Nanobody design against a Chloroflexota anti-sigma factor antagonist

Target sequence: MKIEVETIQAPVTISVISLIGELDASNYLTLVEKAADLYQLGTRNLLIDLSQVPFMASSGLVAFHRVALIMREESPAESEDQWNPMRAIAHEVQSESGQDRHCKLLNPQSRVAQTLQVTGFDKILAIYFDREEALASFS

Starting nanobody, numbered sequentially along the chain: EVQLVESGGGLVQAGGSLRLSCVASGIDISEYIMAWYRQPPGNERDWVATIFDDVKLYADSVKGRFTVSRDNAKNTLYLQMNSLEPEDTATYYCWDLDYYIWGQGTLVTVSS

Co-folded model of the target and the binder:
């Protein structure tokens, strides 16, 4: 999996991360580390472009959740299922606390989009199918 | 080697009930995202229900009528189907997200 980054000033600063290739247990931490690096460089709004991701395992959901926590300045929920990150995701899905304001998803392919829907992950991160709409949503 | 085996399908009258089973081997279903899909005759597979940890999610067409559950001791996923309608006629499949595998399916026919 390759990661490409573009930073956009409109209407706020947004970093767009484009993922190229399959997202799974062998590579998901690379995305988390990239987001942490971007956060240290000042990024607070992140759009993850999934248009070139043909497949995503459950570890991709873990990665997106961890990235969202980083952008919110939050540690992983630590009281604590540290060895079961899917339990942390389940708690957020059930909490119905609303979609994240700082981390959003763009253009998942049909298979990945269905996975996000059938797991309820779309209750945690907003999913857009139009780049300009996604960018505008951060305001 | 991961295998999923569905059973419990059959012919049932409209308004009736049926419970489907999916016995898993090679994985511990308590640790995975498991789902039911169905394929009506001549149509694509449609999502029905998902279960992981304490979360149960349903397609709008089955909410209030179907219940997904599991028995971890038997490593078995269930779909309880109540108030069946002819539109529920399909081959029902259980599915695992991470292995992306399907069972062989079990046919449910709902007669009017």
């Amino acid at each position: 999996m390759k990661i490409e980054v573009e930073t956009i000033q409109a209407p706020v600063t947004i970093s767009v991360i484009s993922l190229i290739g399959e997202l799974d247990a062998s590579n998901y931490l690379t995305l988390v580390e990239k987001a942490a690096d971007l956060y240290q460089l000042g990024t607070r709004n992140l759009l993850i472009d999934l248009s070139q991701v043909p497949f995503m395992a459950s570890s991709g959901l873990v990665a997106f959740h961890r990235v969202a926590l980083i952008m919110r300045e939050e540690s992983p929920a630590e009281s604590e299922d540290q060895w079961n990150p899917m339990r942390a995701i389940a708690h957020e899905v059930q909490s119905e606390s609303g979609q994240d304001r700082h981390c959003k998803l763009l253009n998942p392919q049909s298979r990945v989009a269905q996975t996000l829907q059938v797991t309820g992950f779309d209750k945690i991160l907003a999913i857009y199918f139009d780049r300009e709409e996604a960018l505008a949503s951060f305001s | 080697e991961v295998q999923l085996v569905e059973s419990g399908g059959g012919l049932v009258q409209a308004g009736g009930s049926l419970r489907l089973s999916c016995v898993a081997s090679g994985i511990d279903i308590s640790e995975y995202i498991m789902a039911w899909y169905r394929q009506p005759p001549g149509n694509e597979r449609d999502w029905v229900a998902t279960i992981f940890d304490d979360v149960k999610l349903y397609a709008d067409s089955v909410k209030g009528r179907f219940t997904v559950s599991r028995d971890n001791a038997k490593n078995t996923l269930y779909l309880q189907m109540n108030s069946l309608e002819p539109e529920d006629t399909a081959t029902y499949y259980c599915w695992d997200l991470d292995y992306y595998i399907w069972g062989q399916g079990t046919l449910v026919t709902v007669s009017s």

Nothing here was measured in a laboratory: every structure and every outcome is a computed prediction.

1. In the starting nanobody, our template, T50 (CDR2) packs against target V118 and hydrogen-bonds to its backbone. D53 (CDR2) touches target A90 and forms a salt bridge with R87, while Y100 (CDR3) lies against and hydrogen-bonds to target R111. Does T50V/D53S/Y100F improve predicted affinity? Result: No, it is far poorer. No reliable pose emerges. Each replacement removes a polar group used at the interface, but their effects cannot be separated.

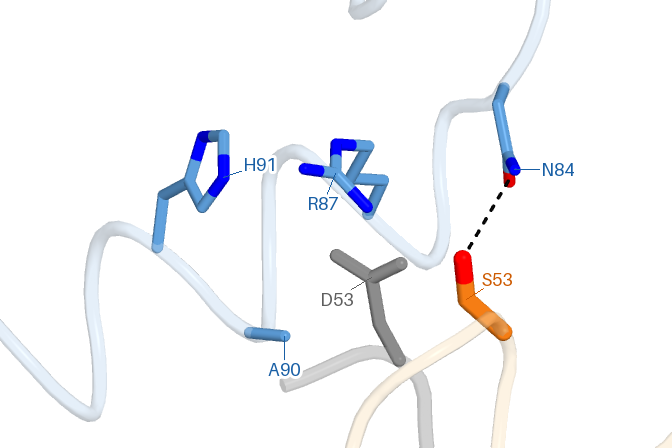
D53S beside target N84, R87, A90 and H91, with the old side chain gray, the new one orange and target residues blue. These views use one predicted model apiece and draw its polar contacts as dashes; the description keeps to bonds found in a majority of the models.

2. Binder D98, in CDR3, rests against target S58 and hydrogen-bonds to its side chain and backbone. Does T50S/D98M/Y100F, which also alters the contacts with target V118 and R111, cost us predicted binding? Result: Yes, a great deal. The placement is again uncertain. Methionine cannot reproduce aspartate's hydrogen bonding, although any of the replacements could contribute.

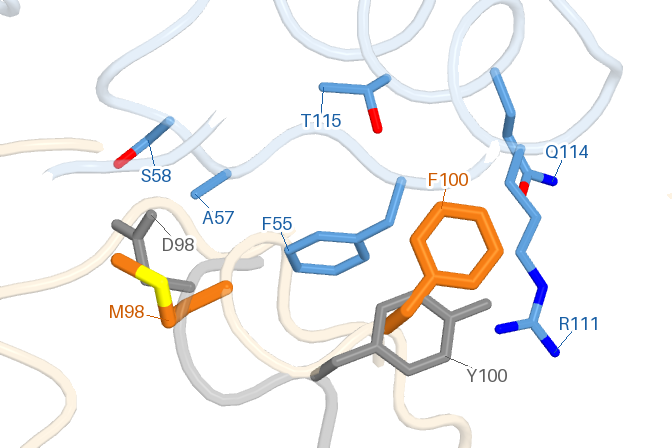
Y100F and D98M near target S58, R111 and T115.

3. Is modelled complex formation favoured or disfavoured by D98S alone, at that same contact with target S58? Result: Strongly disfavoured. There is no dependable pose to inspect. Serine is shorter and uncharged, so the S58 site probably needs the reach and hydrogen-bond acceptors of a carboxylate.

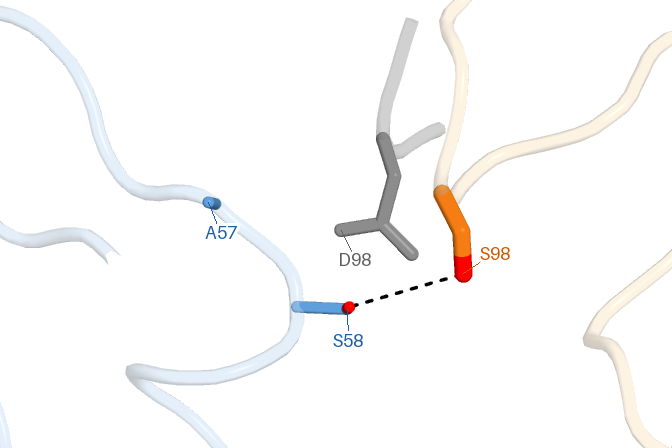
D98S beside target A57 and S58.

4. Binder L57, in CDR2, packs against target T119. Where does L57R belong: predicted stronger binder, weaker binder or no change? Result: Stronger binder, and the new template. Arginine hydrogen-bonds to the backbone of target Q117 and V118 and lies against T119 and G120. Satisfying backbone groups that leucine's side chain cannot bond with probably explains the gain, despite the like charge of target K123 nearby.

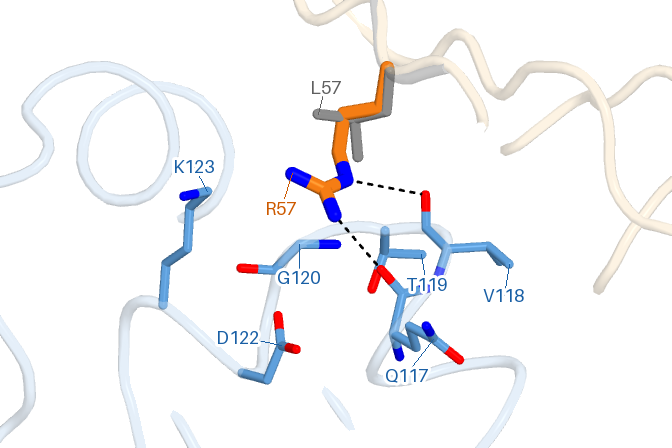
L57R near target Q117, V118, T119, G120 and K123.

5. Binder V55, also in CDR2, touches A90 and Q94 on a target helix. Does V55L give better predicted affinity than the template? Result: Yes, better affinity, and L55 is carried forward. Leucine keeps those contacts and also reaches target V93. The added hydrophobic packing seems to outweigh losing binder D53's contact with A90 and binder D54's backbone hydrogen bond to Q94.

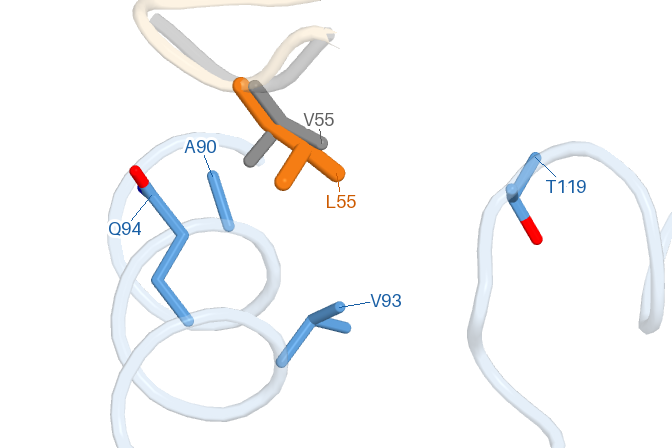
V55L beside target A90, V93 and Q94.

6. Binder D53 pairs with target R87, L55 covers target A90, V93 and Q94, and Y100 leans on target R111. Does D53N/L55F/Y100S carry a cost in predicted binding? Result: Yes, a large one. F55 keeps leucine's partners and S100 hydrogen-bonds to R111, but N53 only grazes target N84, M86 and R87. Binder F52 also loses target I89, and D54 a hydrogen bond to Q94. The missing salt bridge is a plausible cause, though not an isolated one.

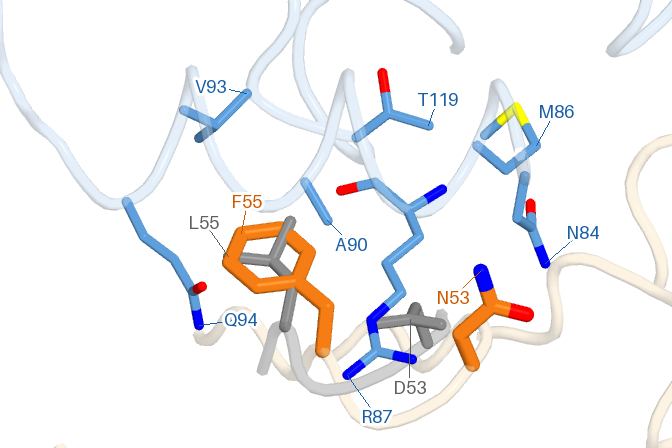
L55F and D53N near target M86, R87, A90, V93 and Q94.

7. Binder I29, in CDR1, has no lasting target contact. F52, in CDR2, packs against target M86, I89, A90 and T119, and Y100 against target R111. Does the prediction favour complex formation with I29V/F52Y/Y100D? Result: Favoured, and all three replacements enter the template. Y52 gives up I89 but gains a hydrogen bond to the T119 backbone, D100 forms a salt bridge with R111, and V29 still makes no steady contact. Either new polar interaction could help, but the credit belongs to the set.

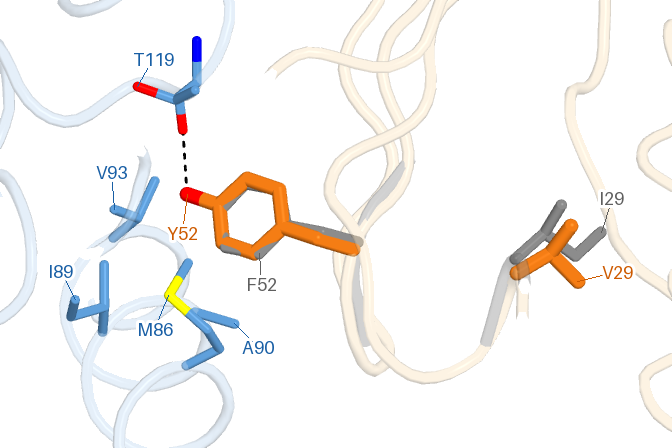
F52Y and I29V, with target M86, I89, A90 and T119.

8. Binder Y52 now covers target M86, A90 and T119 and bonds to the T119 backbone. Is Y52N predicted to bind more strongly, more weakly or the same? Result: Much more weakly. Asparagine merely brushes target M86, I89 and A90, and binder D54 loses its bond to target Q94. A small polar side chain probably cannot fill the largely hydrophobic space the ring occupied.

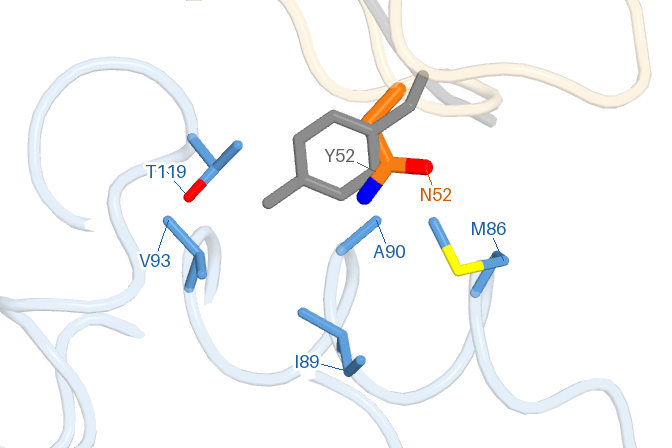
Y52N near target M86, I89, A90 and T119.

9. Binder D54, in CDR2, hydrogen-bonds to target Q94. Does D54N raise predicted affinity? Result: No, affinity is about equal, and the template keeps D54. Asparagine preserves the bond, which suggests that this neutral partner has no need of a negative charge.

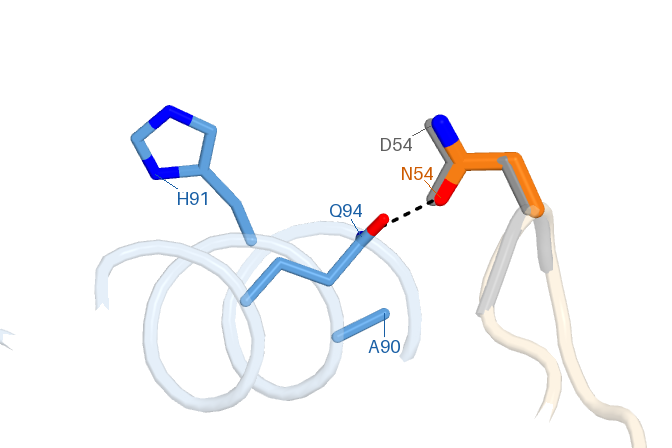
D54N beside target A90, H91 and Q94.

10. Binder R57 bonds to the backbone of target Q117 and V118 and packs against T119 and G120, close to K123. Does R57N cost us any predicted binding? Result: No, binding roughly holds, and R57 stays. Asparagine keeps the backbone bonds while shedding both the packing and the like-charge encounter. Those bonds may be what matters most here.

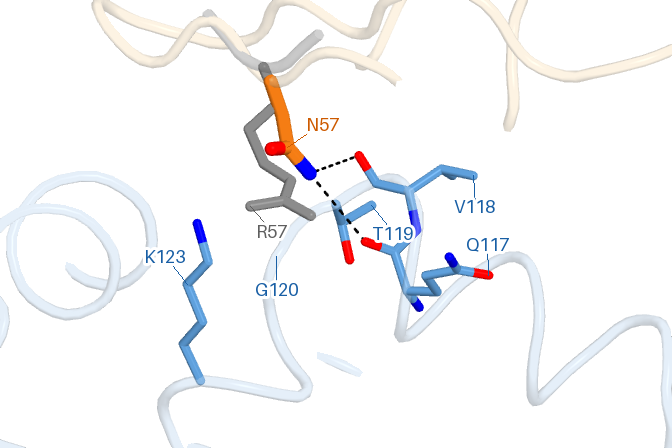
R57N near target Q117, V118, T119, G120 and K123.

11. Is modelled complex formation favoured or disfavoured when R57F puts a ring at that same stretch of target backbone? Result: Disfavoured. Phenylalanine packs against target V118, T119, G120 and K123 but makes no hydrogen bonds. Taken with leucine, arginine and asparagine, this suggests that packing cannot substitute for a donor at this position.

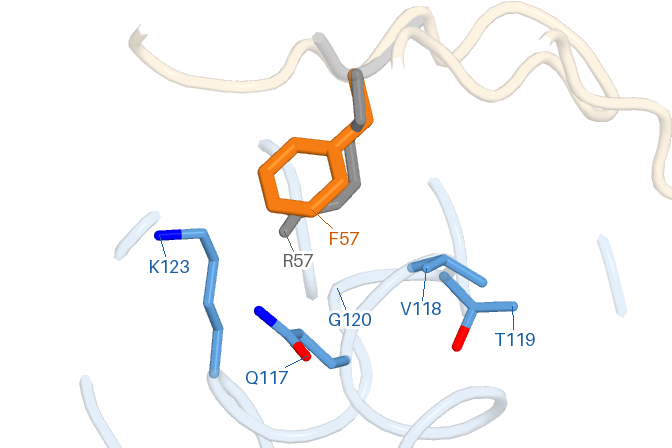
R57F near target Q117, V118, T119, G120 and K123.

12. Binder Y52 sits on target M86, A90 and T119, D53 pairs with target R87, and L55 spans target A90, V93 and Q94. How does the prediction sort Y52W/D53E/L55Q: stronger, weaker or unchanged? Result: A far weaker binder. W52 reaches target I89 but lacks the T119 backbone bond, E53 touches R87 without a salt bridge, and Q55 loses Q94. Elsewhere, binder W95 gains target V118, while D54 loses its Q94 bond and L97 its contact with target A57. Keeping a ring and a charge may not suffice when their geometry changes.

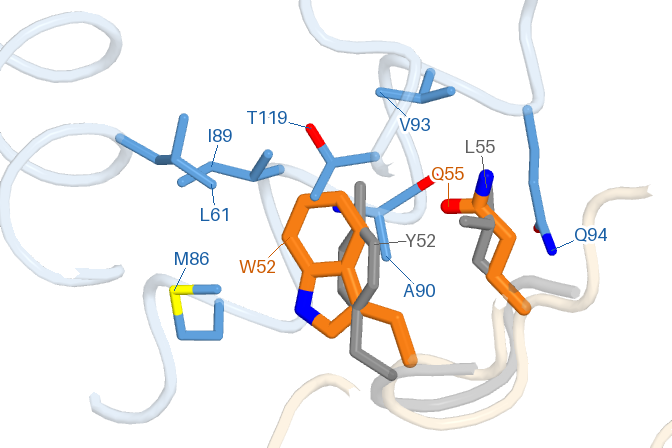
Y52W and L55Q near target M86, I89, A90, V93, Q94 and T119.

13. Binder I33, in CDR1, packs against target M86 and T119, while T50 and D98 bond to target V118 and S58 respectively. Does I33L/T50I/D98N improve on the template's predicted affinity? Result: No, it is far poorer. L33 loses M86, and I50 touches V118 and T119 without the hydrogen bond. N98 still bonds to S58 but no longer to its backbone, and binder L97 loses target A57. The lost backbone bonds are likely suspects, though no single replacement can be blamed.

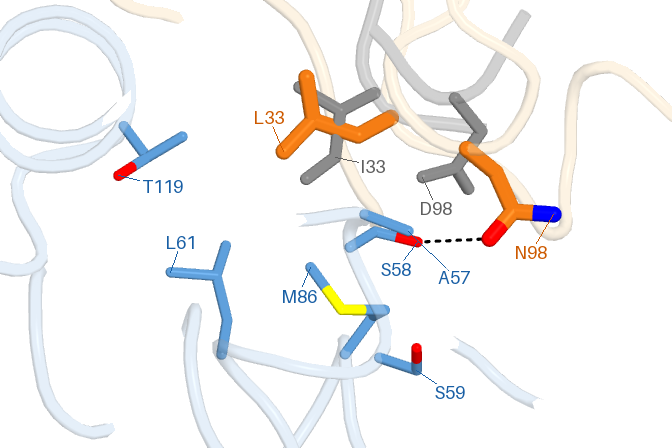
I33L and D98N near target A57, S58, M86 and T119.

14. Binder T50 both packs against target V118 and bonds to its backbone. Is any predicted binding lost with T50M alone? Result: Yes, binding is lost. Methionine keeps only the packing. Binder Y37 and W95 gain contact with V118, but I33 loses target M86, and Y52 loses its packing and bond with target T119. The longer side chain, lacking a hydroxyl, probably unsettles its neighbours too.

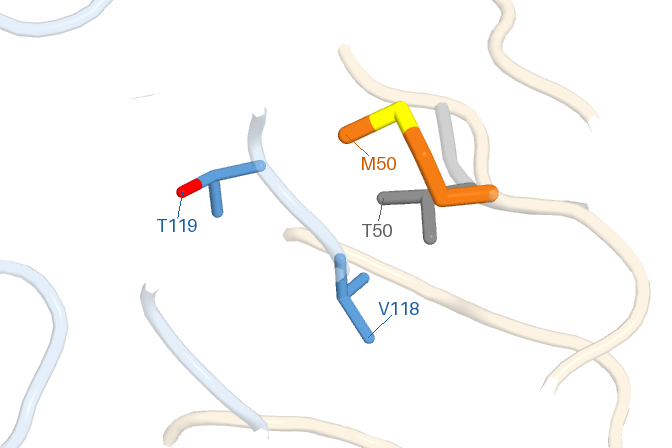
T50M beside target V118 and T119.

15. Binder D53 pairs with target R87, L55 packs along target A90, V93 and Q94, and R57 bonds to the backbone of target Q117 and V118. Is D53Y/L55Q/R57T expected to favour complex formation? Result: No, it is disfavoured. Y53 packs against target N84, M86 and R87 and bonds to N84, but has no salt bridge. Q55 keeps A90 and V93 and bonds to Q94, while binder D54 loses its own bond there. T57 bonds only to the V118 backbone. The new contacts apparently do not repay the combined losses.

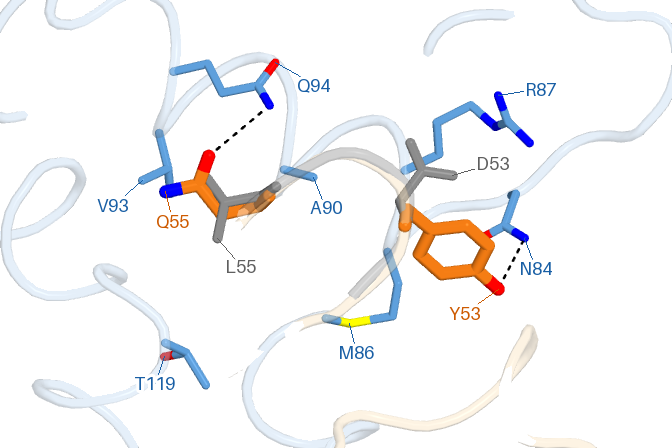
D53Y and L55Q near target N84, M86, R87, A90, V93 and Q94.

The best design is mutant 7, which carries I29V/F52Y/V55L/L57R/Y100D. It has a confidently modelled interface and is predicted to bind far better than the starting nanobody.

Final sequence: EVQLVESGGGLVQAGGSLRLSCVASGIDVSEYIMAWYRQPPGNERDWVATIYDDLKRYADSVKGRFTVSRDNAKNTLYLQMNSLEPEDTATYYCWDLDYDIWGQGTLVTVSS

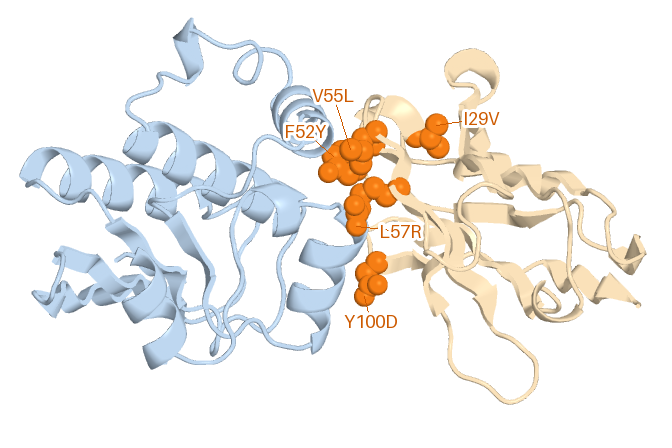
The whole final complex, with the target pale blue, the binder pale orange and side chains that differ from the start as orange spheres.

What does this target want from a binder? The predictions favour hydrogen bonds to its backbone from Q117 to T119, supplied by threonine at binder position 50, tyrosine at 52, and arginine or asparagine at 57. They favour hydrophobic packing around those bonds: the ring at 52 and binder I33 against target M86 and T119, leucine at 55 reaching target V93, framework W47 on target V118, and binder L97 on target A57, S58 and T115.

They also favour aspartate at binder position 98 for target S58. Aspartates at 53 and 100 complement target R87 and R111, although neither position was changed alone. At 54, aspartate and asparagine serve about equally against target Q94.

The predictions argue against serine at 98, a small polar residue in place of the ring at 52, and trading hydrogen bonds for hydrophobic bulk at 50 or 57.